The target is a MerR family transcriptional regulator from Acidobacteriota.

Target sequence: MGQRDFDMDEPLTCEAVAERIGARRSLIVLLARAGLIETLHSESSELLLPRRVVMQLRRMQRLRRDLGVNFSGAAVILDLVRRIEDLNSELIEMRRRVISDE

Starting binder: LERARAVVVEGRRLAKEEDSPEGAEAVELAEVVLRRMEREDRESGRPSAETRAAWVAMLDPLLLLFDAPPEEKQRYLDRVRREFERWRRRVGA

Predicted complex (target, then binder):
Amino acid sequence: MGQRDFDMDEPLTCEAVAERIGARRSLIVLLARAGLIETLHSESSELLLPRRVVMQLRRMQRLRRDLGVNFSGAAVILDLVRRIEDLNSELIEMRRRVISDE
Amino acid sequence: LERARAVVVEGRRLAKEEDSPEGAEAVELAEVVLRRMEREDRESGRPSAETRAAWVAMLDPLLLLFDAPPEEKQRYLDRVRREFERWRRRVGA
Repeated sequence: MGQRDFDMDEPLTCEAVAERIGARRSLIVLLARAGLIETLHSESSELLLPRRVVMQLRRMQRLRRDLGVNFSGAAVILDLVRRIEDLNSELIEMRRRVISDE
Repeated sequence: LERARAVVVEGRRLAKEEDSPEGAEAVELAEVVLRRMEREDRESGRPSAETRAAWVAMLDPLLLLFDAPPEEKQRYLDRVRREFERWRRRVGA
């Protein structure tokens, strides 16, 4: 992995992610295998996770705590929120194009 | 189904690594449901809704079991067992 200034983009091990959110490594491994959190492609069979997964997991923990949803439900909610954000951004860009025709 | 297989394979490995009889039993029960999903997929083109629902219902306590300290793992195993028995009654009764 890169060693210098890659703390934002550097892939994390399951152990590193677990430390950051206060969970056991085993949970992170199983969430990744279940497809409930994002993983990075690797030529080795090692599980590597993008750094943004830490915040995704914190959001999932809040959803489970606040709404009583399970891990699968929390994952779906976050995916739908991301999709709504993507659609909203597309609408804003489309509106900008319409306005610029003037 | 590929992700479900990966969960069972990795869960079995993790249960051995932690020397966790609760984890091992939970994974064994999940594997029974997985094998049924695989058979239904071969025979009908996709797993039945009731077997898929059983997998989803067992997945959450299974995940929590592996995150729990040893003294709390039994509570989550009991949840896995209850969901398994509910499923078994619906398909095997």

All structures and binding outcomes described here are computed predictions, not measurements.

The binder's Leu63 rests against target Leu27, Leu30, Leu31 and Phe71, while its Asp67 hydrogen-bonds to the target's Arg24 backbone and touches Leu27. What happens with the edits Leu63Gln and Asp67Val?

Binding is predicted to weaken greatly, so the starting binder remains the current lead. The variant cannot be placed reliably on the target. Glutamine probably suits the hydrophobic patch poorly, and valine's side chain cannot hydrogen-bond, so either edit could be responsible.

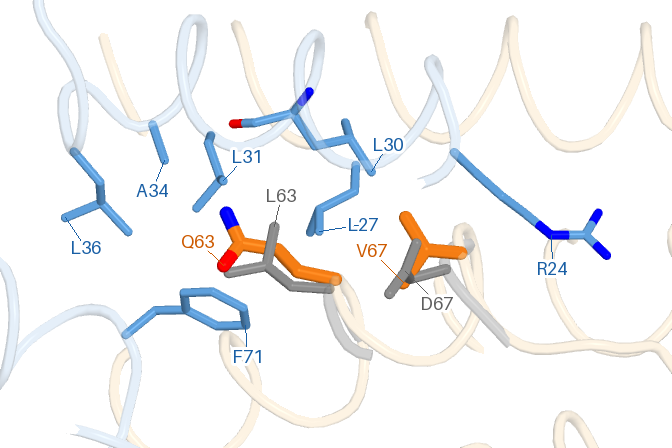
Leu63Gln and Asp67Val are overlaid on the earlier pose near target Arg24, Leu27, Leu30 and Phe71, with old side chains gray, new ones orange and target residues blue. Only one of the repeated predictions is pictured each time, with dashes for its possible hydrogen bonds; the discussion ignores those that don't recur across predictions.

Binder Leu14 lies against target Ser26, Val29 and Leu30. How does Leu14Gln fare alongside Leu63Phe, which puts a ring on the hydrophobic patch?

The modelled interface deteriorates, and neither edit is kept. Gln14 hydrogen-bonds to target Ser26 but gives up Val29 and Leu30. Phe63 keeps leucine's partners and adds target Ala34 and Leu36. Elsewhere, the binder's Ala68 backbone bonds to target Arg24, while binder Leu64 leaves target Phe71. The lost nonpolar packing may outweigh the gains.

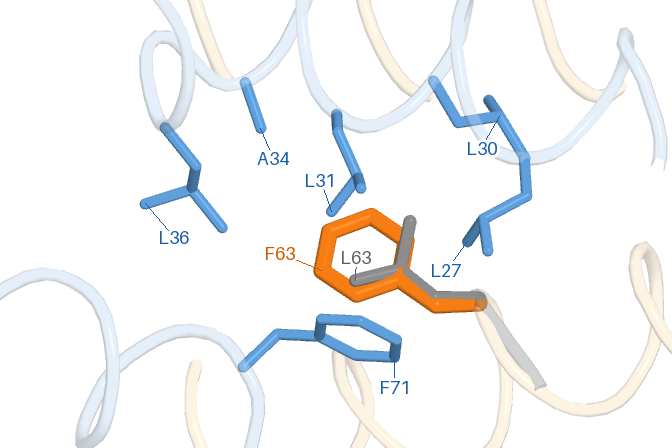
Leu63Phe is shown among target Leu27, Leu30, Leu31, Ala34, Leu36 and Phe71.

Binder Leu59 only grazes target Ala34, Leu36 and Ser72. What follows from Leu59Met combined with Leu63Trp on the hydrophobic patch?

This pair is predicted to weaken binding and is set aside. Met59 makes no lasting contact, and Trp63 gains target Leu36 but loses Leu27. The bulky indole may fit this surface less well than leucine, though its effect is not isolated.

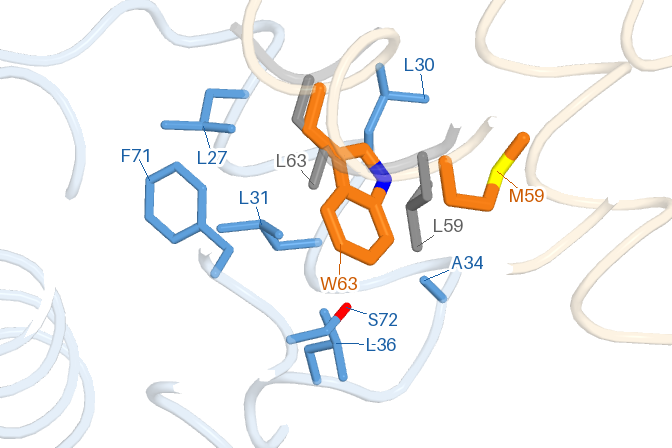
Leu63Trp and Leu59Met appear with target Leu27, Leu30, Leu31, Leu36, Phe71 and Ser72.

Binder Glu17 forms a salt bridge with target Arg25, and binder Asp60 touches target Asn70 and hydrogen-bonds to the Phe71 backbone. What do Glu17Asp and Asp60Asn do?

Predicted binding is essentially unchanged, and the current lead stays. The shorter Asp17 loses the salt bridge, while Asn60 preserves aspartate's contacts. This suggests that neither that bridge nor the charge at binder position 60 is essential.

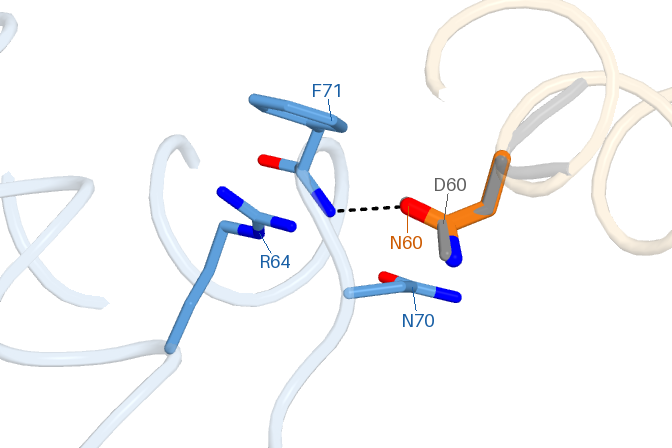
Asp60Asn is shown beside target Arg64, Asn70 and Phe71.

Binder Phe66 leans on target Ser26 and Leu30, next to binder Asp67 and its bond to the target's Arg24 backbone. How does the interface respond to Phe66Tyr and Asp67Ser?

The modelled interface deteriorates sharply, with no trustworthy bound arrangement, and both edits are dropped. Serine may be too short to reach the backbone, or tyrosine's hydroxyl may be hard to accommodate.

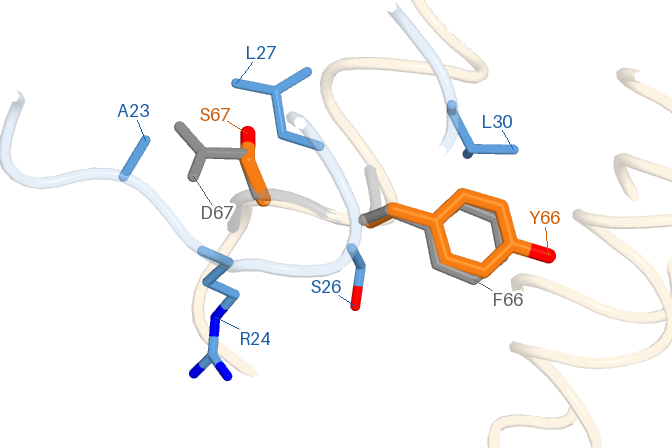
Phe66Tyr and Asp67Ser appear near target Ala23, Arg24, Ser26, Leu27 and Leu30.

Leu14Phe enlarges the side chain facing target Ser26, Val29 and Leu30, and Glu17Asn removes the charge paired with target Arg25. What is their joint effect?

They are predicted to weaken binding, leaving the current lead in place. Phe14 keeps the same partners, while Asn17 has no stable contact. Nearby, binder Glu10, Glu18 and Leu63 lose target Leu30, Ser26 and Leu31 respectively, although the binder's Phe66 backbone and Asp67 pick up target Ser26 and Ala23. Since losing the salt bridge was tolerated earlier, the ring disturbing its neighbours is a plausible cause.

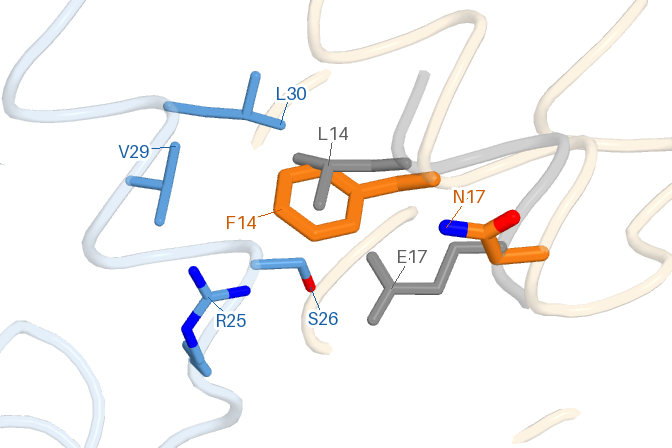
Leu14Phe and Glu17Asn face target Arg25, Ser26, Val29 and Leu30.

Binder Arg3 sits against target Ala34 and Gly35. What comes of Arg3His together with Asp67Asn, at the contact with target Arg24 and Leu27?

The design is predicted to strengthen binding and becomes the current lead. His3 retains arginine's partners and adds a hydrogen bond to the target's Arg33 backbone, while Asn67 reproduces aspartate's contacts. The added bond could help anchor the binder's first helix, but the gain belongs to the pair.

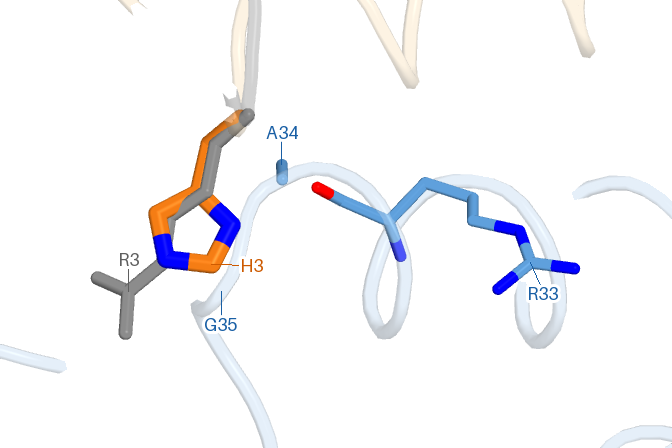
Arg3His is shown with target Arg33, Ala34 and Gly35.

Binder Lys73 lies near the similarly charged target Arg24, and binder Leu59 skims target Ala34, Leu36 and Ser72. How do Leu59Phe and Lys73Ile affect the current lead?

Predicted binding weakens greatly, and the edits are discarded. Phe59 settles against target Ala34 and Leu36, and Ile73 has no persistent contact. Binder Glu18 gains a salt bridge to target Arg24, and binder Asp60 now presses against target Phe71. These changes look favorable, so the contacts do not explain the result.

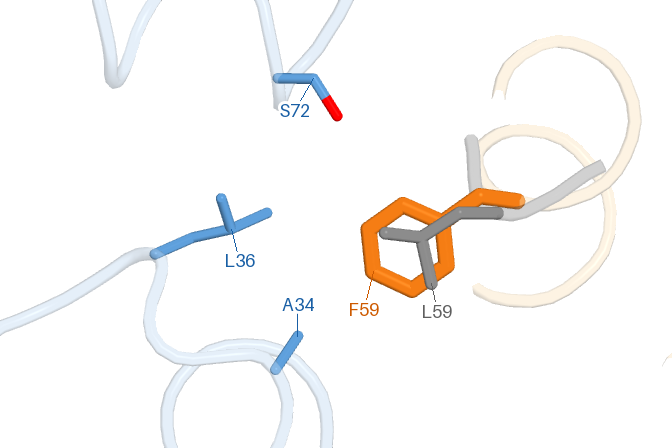
Leu59Phe appears beside target Ala34, Leu36 and Ser72.

Binder Asn67 bonds to the target's Arg24 backbone and touches Leu27, while Pro69, in a binder loop, just brushes Arg24. What should be expected from Asn67Ser and Pro69His?

The modelled interface deteriorates severely, so the current lead stands. Ser67 still touches target Leu27 but loses the hydrogen bond, and His69 remains marginal. The missing bond is a likely cause, consistent with the earlier serine and valine designs, though replacing proline may also loosen the loop.

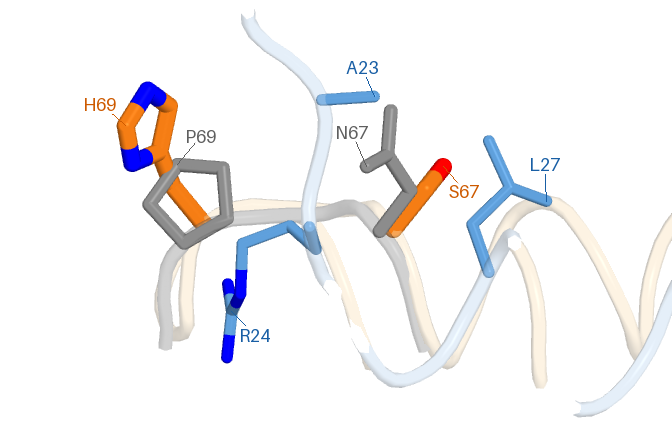
Asn67Ser and Pro69His are shown near target Ala23, Arg24 and Leu27.

Neither Ala4 in the binder's first helix nor Asp41 in its second is in regular contact with the target. What results from Ala4Pro and Asp41Ala?

The modelled interface improves, and both edits join His3 and Asn67 in the current lead. Neither new residue engages the target, so contacts offer no explanation. Proline can be tolerated near the start of a helix and alanine favors helices, making an effect on the binder's own fold possible.

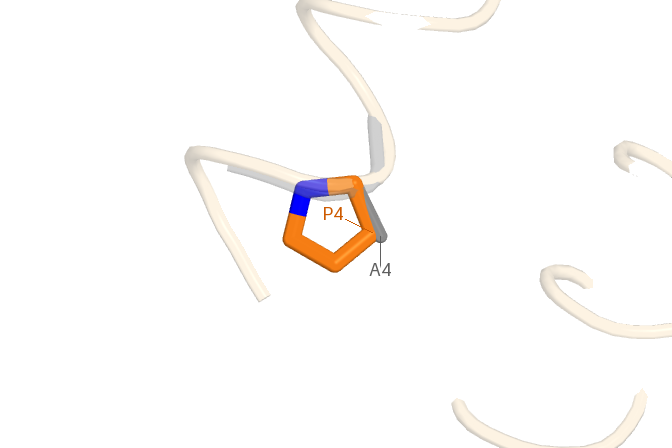
Ala4Pro is shown with no target residue close enough to draw.

Binder Asp60 meets target Asn70 and the Phe71 backbone, whereas binder Leu62 has no consistent target partner. How does a design with Asp60Ser and Leu62Met compare?

It is predicted to weaken binding greatly and is not retained. No dependable complex emerges. Because asparagine was tolerated at position 60, serine may simply lack the reach for the backbone bond, although Met62 could also disturb the binder's packing.

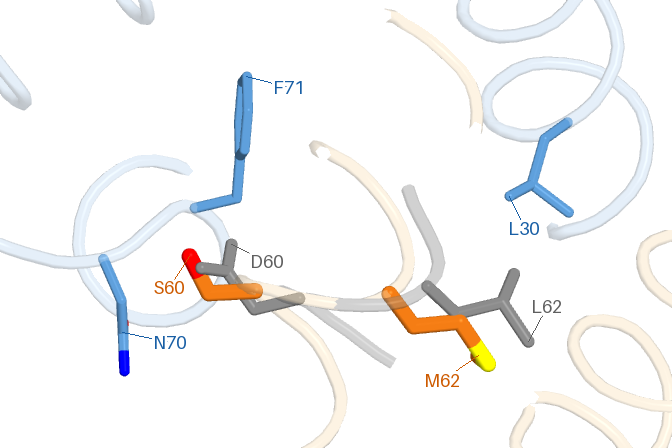
Asp60Ser and Leu62Met appear with target Leu30, Asn70 and Phe71.

Binder His3 bonds to the target's Arg33 backbone and touches Ala34 and Gly35. What if His3Gln accompanies Asn67Asp, which restores aspartate beside target Arg24 and Leu27?

The modelled interface holds about level, and the current lead is unchanged. Gln3 touches only target Ala34, while Asp67 keeps asparagine's contacts and adds target Ala23. Binder position 67 seems to accept either acid or amide.

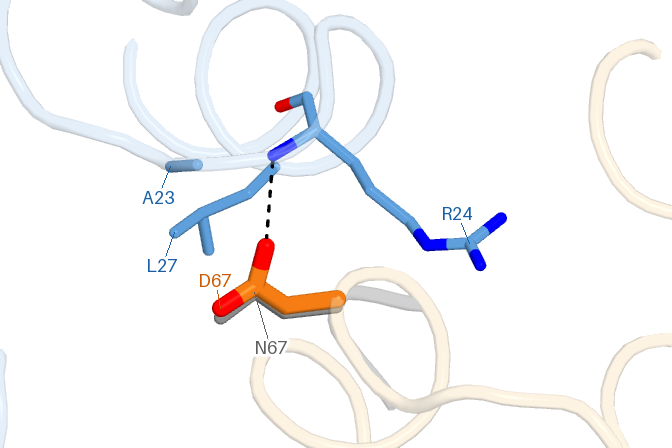
Asn67Asp is shown beside target Ala23, Arg24 and Leu27.

His3Arg and Asn67Asp return both positions to their starting residues, at the contacts with the target's Arg33 and Arg24 backbones. What happens now that the binder carries Pro4 and Ala41?

Predicted binding hardly moves, and the current lead keeps His3 and Asn67. Arg3 touches target Ala34 and Gly35 without the Arg33 bond, and Asp67 preserves asparagine's contacts. The pair's earlier advantage may depend on the surrounding sequence, so the histidine's bond appears dispensable here.

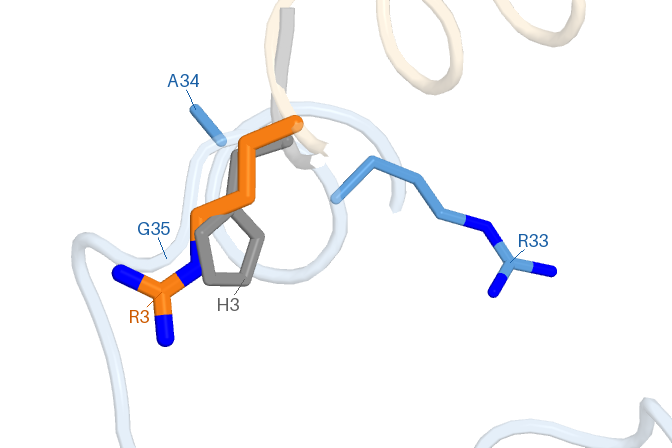
His3Arg appears next to target Arg33, Ala34 and Gly35.

Binder Glu10 lies along target Val29, Leu30 and Arg33, forming a salt bridge with the arginine. What is the effect of Glu10Tyr with Leu63Ala on the hydrophobic patch?

The modelled interface deteriorates drastically, and neither edit goes forward. The binder's placement is too uncertain to assign contacts. Tyrosine cannot replace the salt bridge, and alanine probably leaves the patch underfilled, so both may contribute.

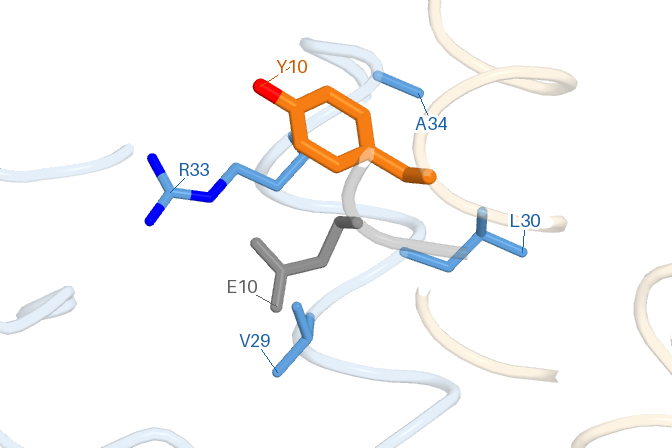
Glu10Tyr is shown with target Val29, Leu30, Arg33 and Ala34.

Binder Leu14 covers target Ser26, Val29 and Leu30, and binder Glu18 hydrogen-bonds to that serine. Where do Leu14Ser and Glu18Gln leave the design?

Binding is predicted to stay much the same, and the edits are not adopted. Ser14 only grazes target Ser26 and Leu30, Gln18 keeps the hydrogen bond, and binder Phe66 loses target Ser26. Packing at position 14 therefore seems optional, which hints that Leu63Phe mattered more in the earlier design with Leu14Gln.

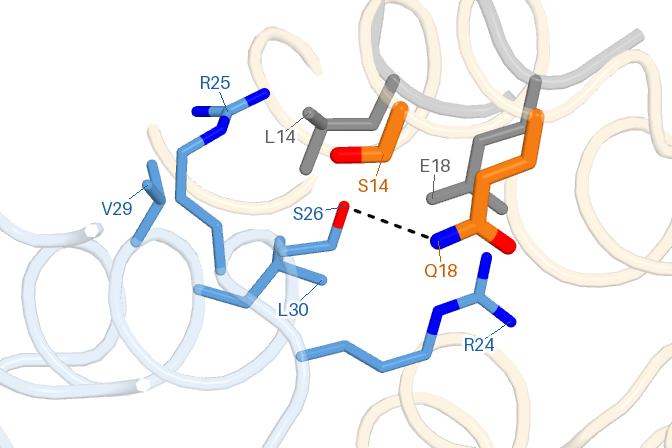
Leu14Ser and Glu18Gln face target Arg24, Arg25, Ser26, Val29 and Leu30.

Binder Leu63 occupies the hydrophobic patch, and binder Phe66 meets target Ser26 and Leu30. How do Leu63His and Phe66Met fare?

Together they are predicted to weaken binding greatly, with no convincing placement on the target, and are left out. Polar histidine probably suits the patch poorly, while methionine lacks phenylalanine's broad, rigid face.

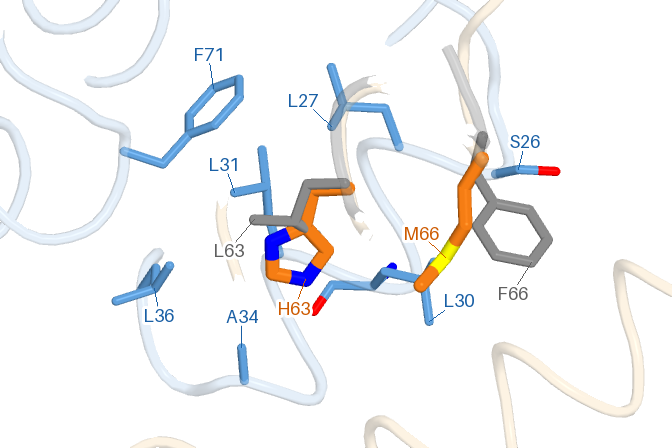
Leu63His and Phe66Met are overlaid on the earlier pose near target Ser26, Leu27, Leu30, Leu31 and Phe71.

The best design overall carries Arg3His, Ala4Pro, Asp41Ala and Asp67Asn. Its interface is modelled with confidence, and its predicted binding is far stronger than that of the starting binder.

Final sequence: LEHPRAVVVEGRRLAKEEDSPEGAEAVELAEVVLRRMEREARESGRPSAETRAAWVAMLDPLLLLFNAPPEEKQRYLDRVRREFERWRRRVGA

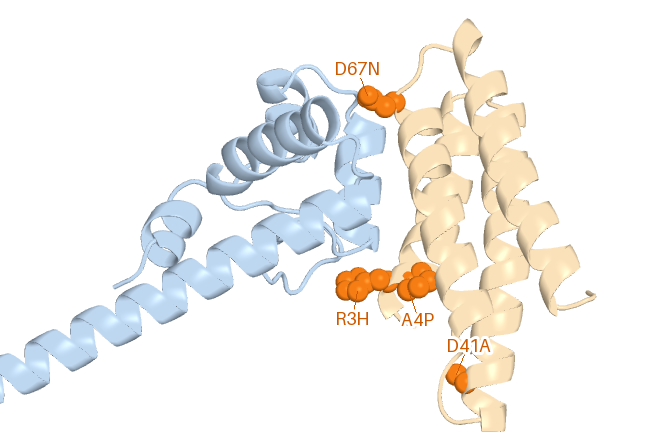
The whole final complex shows the target in pale blue and the binder in pale orange, with side chains that differ from the start as orange spheres.

The predictions favor a hydrophobic centre flanked by hydrogen bonds to the target's backbone, though the paired edits make each position's role an inference. Leucine is preferred at binder position 63, against target Leu27, Leu30, Leu31 and Phe71, supported by binder Leu64 and Phe66. Binder positions 60 and 67 call for aspartate or asparagine to reach the backbones of target Phe71 and Arg24.

On the binder's first helix, Ala6, Val7 and Glu10 gather around target Arg33, with glutamate supplying a salt bridge. Binder positions 3, 14, 17 and 18 allow some variation, and Pro4 with Ala41 is favored despite making no steady target contact.

The predictions argue against polar, tiny or aromatic residues at binder position 63, serine at 60, and serine or valine at 67. Designs that replace Glu10 or Phe66, put phenylalanine at 14, or combine Leu59Phe with Lys73Ile also lose ground, so extra hydrophobic bulk alone is a poor guide to predicted binding.